Designing a minibinder against a CdiI immunity protein

An aspartate, the second of two side by side, projects its negative charge from a helix of our target, a bacterial CdiI immunity protein domain-containing protein. Around it lies a mixture of charged, aromatic and greasy side chains, which a 63-residue minibinder has to meet.

Target sequence: MGLLYPTMRRELFEYLEWLSRAPSPSSEKDQEMVDHVVHFFFDDTGLADDPLRAVGAFLYDRQEAVAVARVVAEIDQILLRYGTERPNRFYLQAPEWAELTRLAGDTYRRLVTSDTALEES

Starting binder: QLEYPGMASDDWRRVVSYLIDLARFYGNEEAARRLEELLRYGEDPDEVYEEADRIYEEIKRNR

Predicted structure:
Amino acid sequence: MGLLYPTMRRELFEYLEWLSRAPSPSSEKDQEMVDHVVHFFFDDTGLADDPLRAVGAFLYDRQEAVAVARVVAEIDQILLRYGTERPNRFYLQAPEWAELTRLAGDTYRRLVTSDTALEES
Amino acid sequence: QLEYPGMASDDWRRVVSYLIDLARFYGNEEAARRLEELLRYGEDPDEVYEEADRIYEEIKRNR
Repeated sequence: MGLLYPTMRRELFEYLEWLSRAPSPSSEKDQEMVDHVVHFFFDDTGLADDPLRAVGAFLYDRQEAVAVARVVAEIDQILLRYGTERPNRFYLQAPEWAELTRLAGDTYRRLVTSDTALEES
Repeated sequence: QLEYPGMASDDWRRVVSYLIDLARFYGNEEAARRLEELLRYGEDPDEVYEEADRIYEEIKRNR
């Protein structure tokens, strides 16, 4: 069973993988990526609003949607705590970013496991 | 606005392909067809990105 919109899943993989890396706050590229992450999860895909809408489209099941929702919730918590008006390097330096990194890594590995399982069946 | 981080060659084709899926995810077949034409006939990356950005904003307004 293939997903309807595999390029959206590819983008999700890349954002999760980037989020899972140790941040480089002085990097202009990492600073720009903060904006891209917010756009992707909150604006483009609507994952922040309703991740279950992505099931069948670019997520396989409810468990993937729940995992993605945890990543979104951590981003939202950081933005609620500090507001949205700080320089992007500020968020990369926030203590809460470490938990976001961990959640993104866990979610990335879940999606890889799902893709690998389907390739073998 | 719609820039991919540090992607290699064919970055604009990757962006446009994503936007086609995004348009269809929101049921916007007209935007999807415009993006398919852009993917097929686009040559100059700057011109492609300008048109893709316009179509992307229309997708956002219409979702």

The structures and outcomes here all come from computer modelling, and none is measured.

That aspartate is target D44. In the starting model, binder Y18, Y26, Y56 and R63 gather around it, while the binder's first helix also lies along the target's stretch from Y5 to E14. Each variant is made from the working design, meaning the best so far, and compared with it. Mutations always refer to the binder.

1. Claim: the Q1V, E3S, Y18L variant is predicted to bind better than the starting design. Agree or disagree? Prediction: disagree; it binds far worse. No reliable docking emerges. Binder Y18, in the first helix, lay against target T7, M8, E11 and F40 and hydrogen-bonded to D44. Leucine offers neither ring nor hydroxyl, a plausible cause, although the two mutations in the N-terminal loop may contribute.

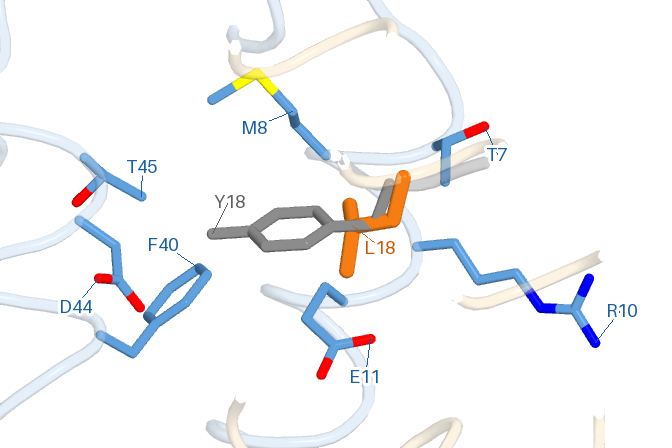
Y18L near target T7, M8, E11, F40 and D44, with the old side chain gray, the new one orange and target residues blue. In every panel, a dashed line is a polar contact in that particular model; the discussion ignores those that don't recur across predictions.

2. Does the Q1S, Y26H variant show enhanced modelled affinity over the working design? Prediction: yes, enhanced. Position 1 makes no lasting contact either way. In the first helix, histidine keeps tyrosine's hydrogen bond to the target D44 backbone but loses its packing against D44 and R53. Binder L22 now meets D44, and binder R63 trades a bond to that residue's backbone for a salt bridge with target D43. These adjustments may explain the gain. Both mutations are carried forward.

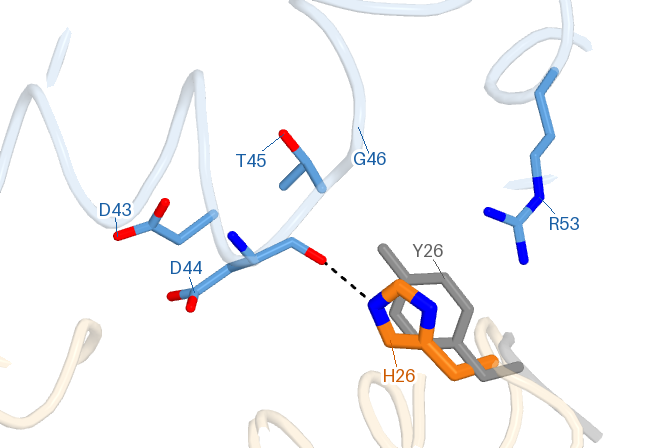
Y26H beside target D43, D44, T45, G46 and R53.

3. Up, down or flat: how do G6P, H26W and Y56K together affect computed binding? Prediction: up. Tryptophan keeps the bond to the target D44 backbone and spreads its larger ring over T45, G46 and R53. Lysine, in the third helix, replaces tyrosine's hydrogen bond to target D44 with a salt bridge and also bonds to H39. The loop proline gives up glycine's backbone bond to target E11, while binder Y4 settles against target D35, H36 and H39. Added surface and complementary charge probably help, but the credit cannot be divided. All three mutations stay.

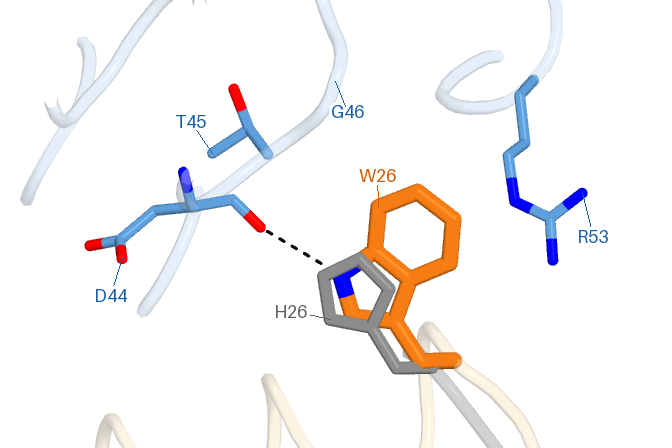
H26W with target D44, T45, G46 and R53.

4. Are R14D and Y18S expected to make the binder less effective? Prediction: yes, far less effective. Aspartate removes the clash of positive charges between binder R14 and target R10, but finds no steady partner. Serine hydrogen-bonds to target E11 yet seems too short to replace tyrosine's packing or reach D44. The working design stands.

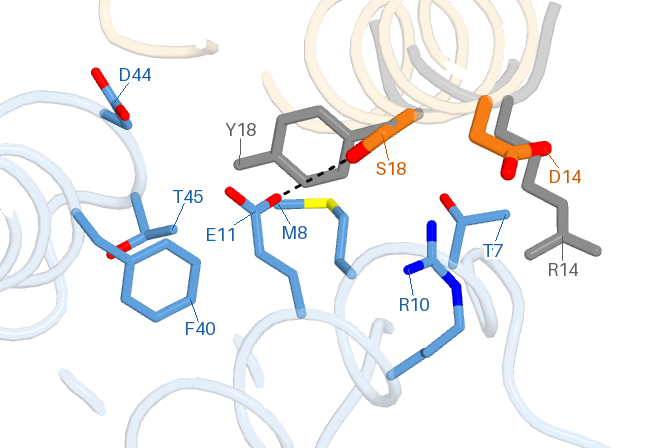
Y18S and R14D near target T7, M8, R10, E11 and D44.

5. Going by the model, would ordering Y18P with L22K give you a better binder than you have now? Prediction: no, a much worse one. Lysine forms salt bridges with target E11 and D44, but proline only grazes T7 and E11, and the binder shifts position. Proline also lacks the backbone NH that a helix needs, so distortion of the first helix may outweigh the new charge pairs.

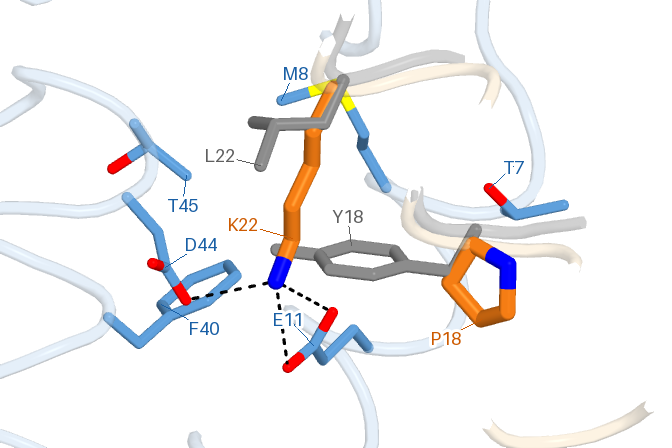
Y18P and L22K among target T7, M8, E11, F40 and D44.

6. Which better describes the Y4A variant in the model: stronger than the working design, or weaker? Prediction: neither; it binds about equally. Alanine abandons the loop's contacts with target D35, H36 and H39. Other loop contacts go too, while binder R14 gains a salt bridge with target E14 and binder Y18 regains target F40. The ring at position 4 appears dispensable, but with no gain from removing it, Y4 remains.

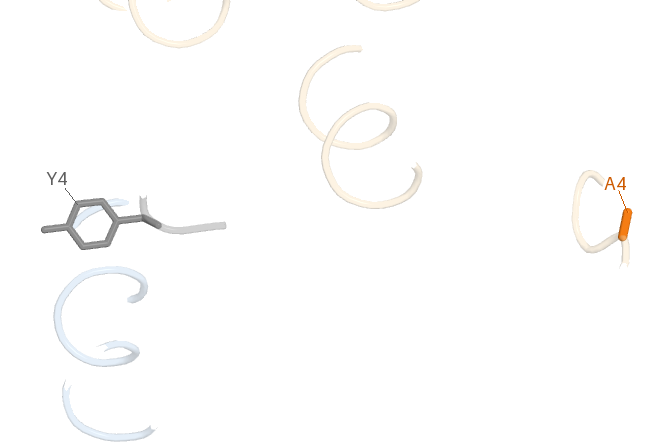
Y4A, with the old binder laid onto the new pose and no target residue near enough to draw.

7. Claim: the Y4R, Y18R, D21P variant is predicted to bind better than the working design. Agree or disagree? Prediction: disagree; it binds far worse. The model cannot place it with confidence. Binder D21 had hydrogen-bonded to both the side chain and backbone of target T7. Proline cannot reproduce that and may bend the first helix, while the arginines replace two contacting rings. The causes cannot be separated.

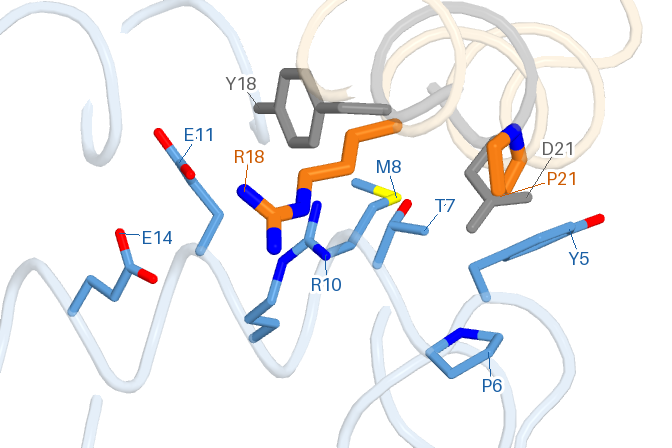
Y18R and D21P, with the variant laid onto the earlier design's pose near target Y5, T7, M8 and E11.

8. Does R14Y show enhanced modelled affinity over the working design? Prediction: yes, enhanced. Arginine at this first-helix position put a positive charge close to target R10. Tyrosine instead rests against target T7, R10 and E11 and hydrogen-bonds to E11. The binder's loop also engages, with P6 meeting target E11 and A8 meeting R10 and E11. This mutation earns the credit alone, probably by replacing repulsion with a well-fitting neutral ring, and it joins the working design.

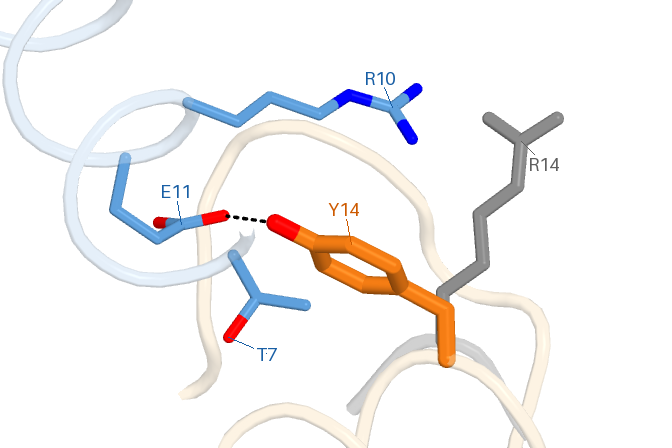
R14Y beside target T7, R10 and E11.

9. Up, down or flat: how do S9D, L22A and R63K together affect computed binding? Prediction: sharply down. The loop aspartate finds no partner, and alanine loses leucine's contact with target D44. At the C-terminus, lysine keeps the positive charge but loses arginine's salt bridge and backbone bond with target D43. Binder K56 also lets go of target H39 and D44. A looser hold on the aspartate pair is a likely cause.

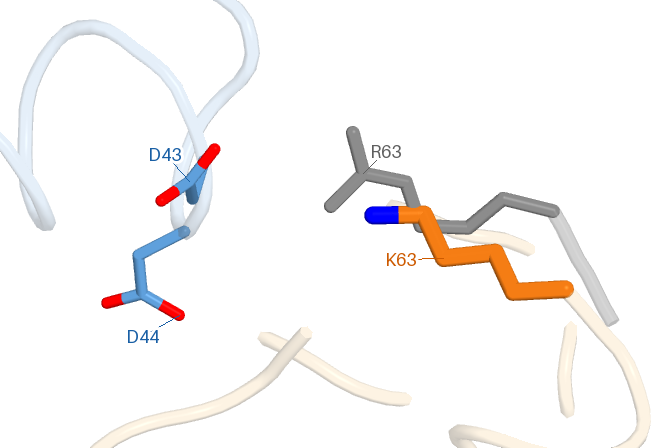
R63K near target D43 and D44.

10. Are Y18Q, F25W and K60N expected to make the binder less effective? Prediction: yes, far less effective. No trustworthy complex results. Binder F25, in the first helix, had nestled among target Y5, M8, T45, R53, A54, A57 and F58, and tryptophan asks for more room there. Glutamine removes the ring at 18, and asparagine removes the third-helix charge that paired with target D43. Any of these could matter.

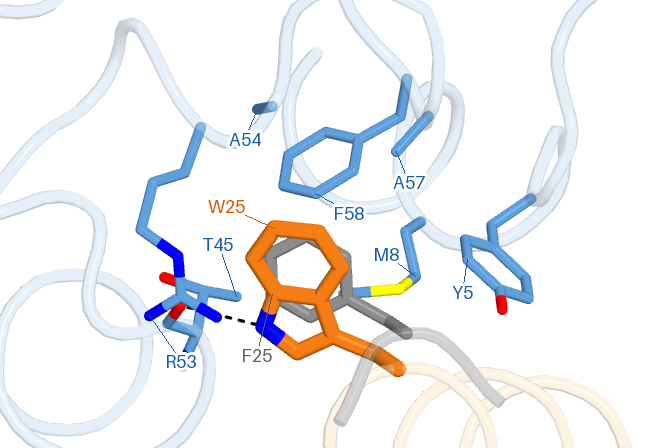
F25W among target Y5, M8, T45, R53, A54, A57 and F58.

11. Going by the model, would ordering M7D with K60H give you a better binder? Prediction: no, a much worse one. Binder M7 reached from the loop to target E14, Y15 and M33, with its backbone bonded to E11. Aspartate loses all of this, perhaps because a short acid suits neither greasy neighbours nor glutamates. Histidine swaps the salt bridge with target D43 for a hydrogen bond to D44, and the binder sits differently.

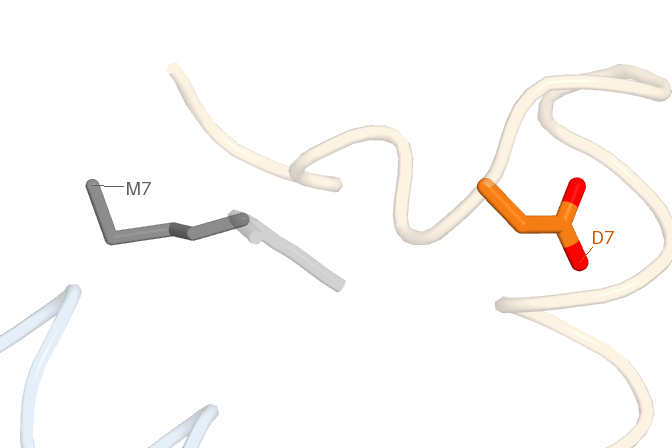
M7D, with the old binder laid onto the new pose and no target residue close enough to show.

12. Which better describes the L22G variant in the model: stronger than the working design, or weaker? Prediction: weaker. Leucine leaned against target D44, whereas glycine only brushes M8. Binder Y14 also loses its packing against target E11, and binder K60 its salt bridge with D43. This isolated mutation suggests that leucine fills useful space, steadies the first helix, or both.

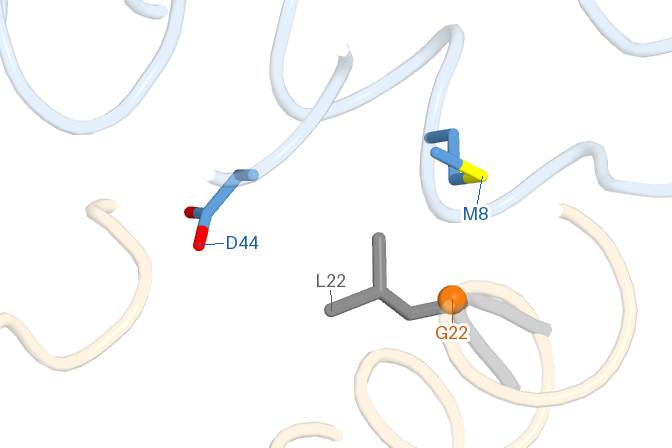
L22G near target M8 and D44.

13. Claim: the Y4W, P6K, L22V variant is predicted to bind better than the working design. Agree or disagree? Prediction: disagree; it binds worse. Tryptophan keeps tyrosine's partners, and lysine adds a salt bridge with target D44. Valine, however, touches target M8 instead of D44, and binder R63 loses its salt bridge with target D43. Shortening residue 22 may again be costly, though the loop mutations prevent a firm conclusion.

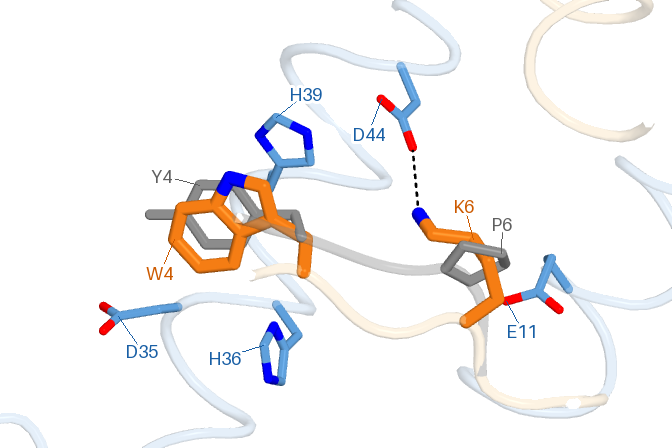
Y4W and P6K with target E11, D35, H36, H39 and D44.

14. Does P5L show enhanced modelled affinity over the working design? Prediction: no, comparable. Proline and leucine both merely skim target Y15 and H36. This loop position seems too peripheral for the swap to matter, and P5 is retained.

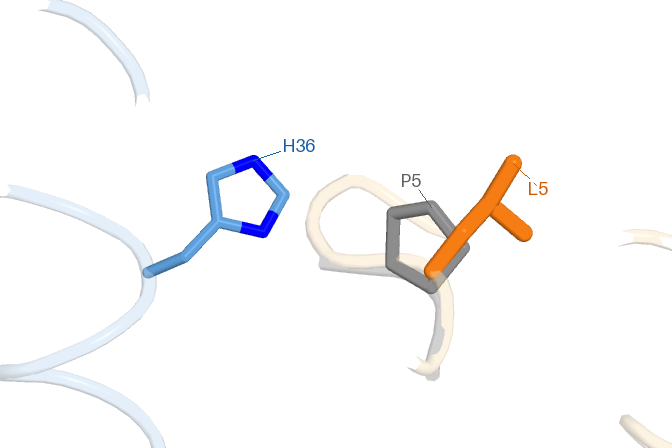
P5L near target H36.

15. Up, down or flat: how do Y4E, A8K and K56Y together affect computed binding? Prediction: steeply down. Glutamate makes only glancing contact. Lysine at 8 loses alanine's packing against target R10 and E14 and its backbone bond to E11, possibly through bulk or repulsion from R10. Restoring tyrosine at 56 keeps a hydrogen bond to target D44 but gives up the salt bridge and the bond to H39. Since Y4A was tolerated, losing that ring is unlikely to be the whole explanation.

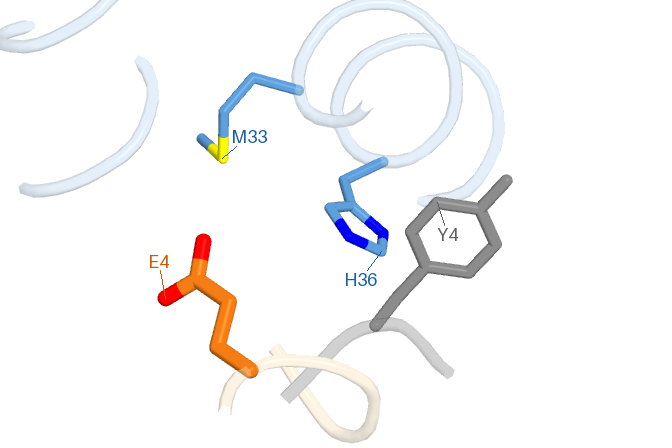
Y4E near target M33 and H36, with the old binder laid onto the new pose.

16. Are P5Y, M7L and F25L expected to make the binder less effective? Prediction: yes, far less effective. Position 5 remains marginal, and leucine at 7 preserves methionine's contacts. Leucine at 25, though, no longer reaches target M8, R53, A54 or A57, and neighbouring binder W26 slips off target T45 and R53. An underfilled pocket is the most visible explanation, although it is not tested alone.

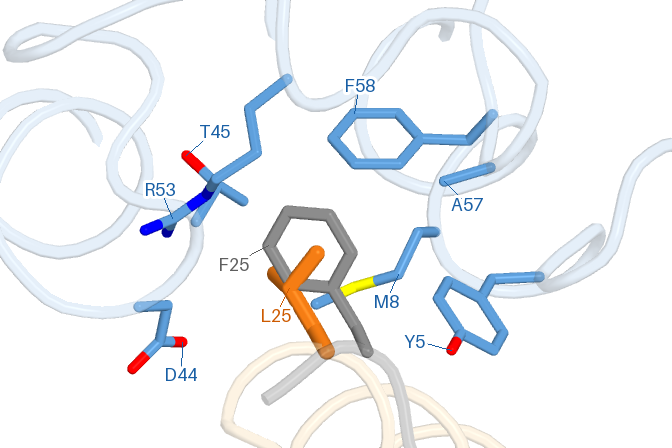
F25L among target Y5, M8, T45, R53, A57 and F58.

17. Going by the model, would ordering P5V with Y18E give you a better binder? Prediction: no, a much worse one. The docking becomes too uncertain to read. Position 5 accepted leucine, so suspicion falls on glutamate, which removes the ring and puts a negative charge where tyrosine lay between target E11 and D44.

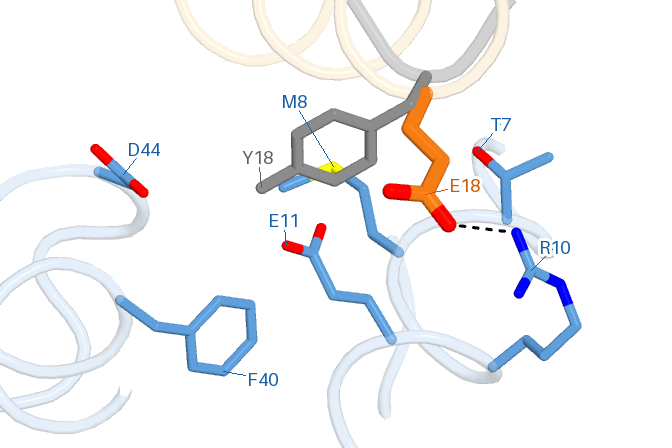
Y18E near target T7, M8, E11, F40 and D44.

18. Which better describes the S1M, Y4R, P5F variant in the model: stronger than the working design, or weaker? Prediction: much weaker. Methionine and phenylalanine have no lasting partners, arginine keeps only target H36, and binder F25 loses target A54. Given the earlier tolerance at positions 4 and 5, these contacts do not explain so large a drop.

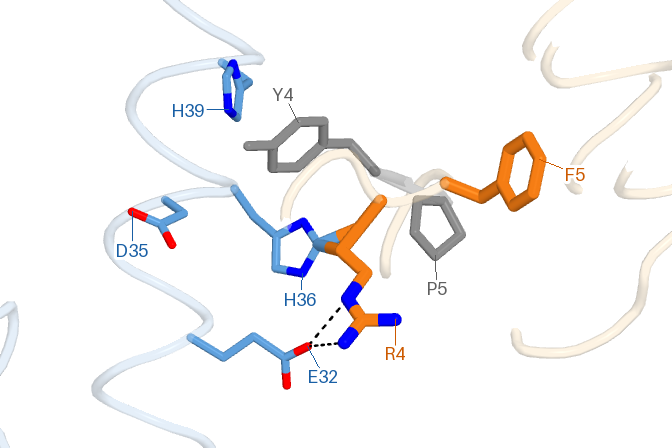
Y4R and P5F near target E32, D35, H36 and H39.

19. Claim: the M7F, Y14W, F25W variant is predicted to bind better than the working design. Agree or disagree? Prediction: disagree; it binds far worse. Tryptophan at 25 keeps phenylalanine's partners and adds a bond to the target T45 backbone. However, residues 7 and 14 both lose their hydrogen bonds to target E11, with W14 touching only R10, and binder Y4 comes away from the target. The lost hold on E11 may outweigh anything the larger rings offer.

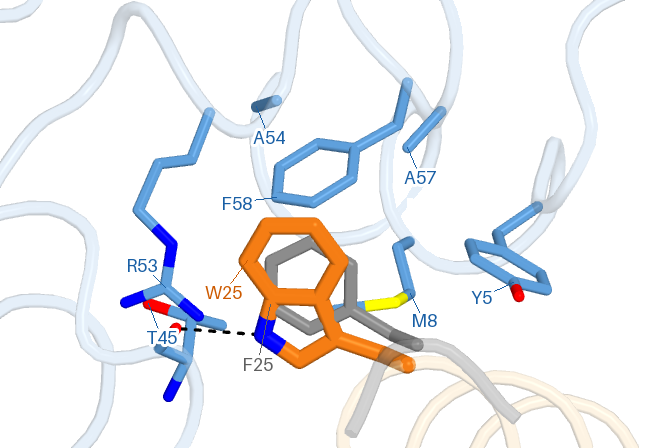
F25W with target Y5, M8, T45, R53, A54, A57 and F58.

The best design overall is the one from variant 8, carrying Q1S, G6P, R14Y, Y26W and Y56K. It is predicted to bind far better than the start, and its interface is modelled with confidence.

Final binder: SLEYPPMASDDWRYVVSYLIDLARFWGNEEAARRLEELLRYGEDPDEVYEEADRIKEEIKRNR

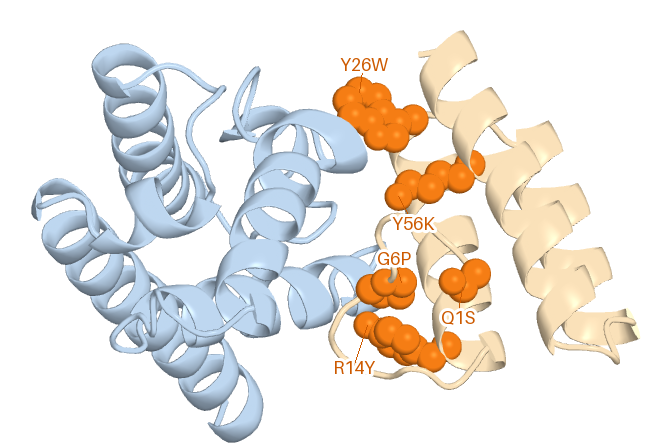
The whole final complex, with the target pale blue, the binder pale orange and side chains that differ from the start as orange spheres.

What does this target want? The predictions favor aromatic side chains along the binder's first helix. Tyrosine at 14 suits target R10 and E11, the only gain traced to a single mutation. Tyrosine at 18 spans target T7, M8, E11 and D44, and every variant replacing it fares far worse, though always alongside other mutations. Phenylalanine at 25 fills the pocket around target Y5, M8 and F58, tryptophan at 26 covers target T45, G46 and R53, and leucine at 22 does better than glycine.

Around that core, the predictions favor binder D21 and R24 bonding to target T7 and Y5, and positive charges at binder K56, K60 and R63 facing target D43 and D44. In the loop, they favor a greasy residue at 7 and a small one at 8, both with backbones bonded to target E11, while positions 4 and 5 tolerate some single swaps. They argue against proline within the first helix, positive charge beside target R10, acids near target E11 and D44, and giving up established packing for an extra salt bridge.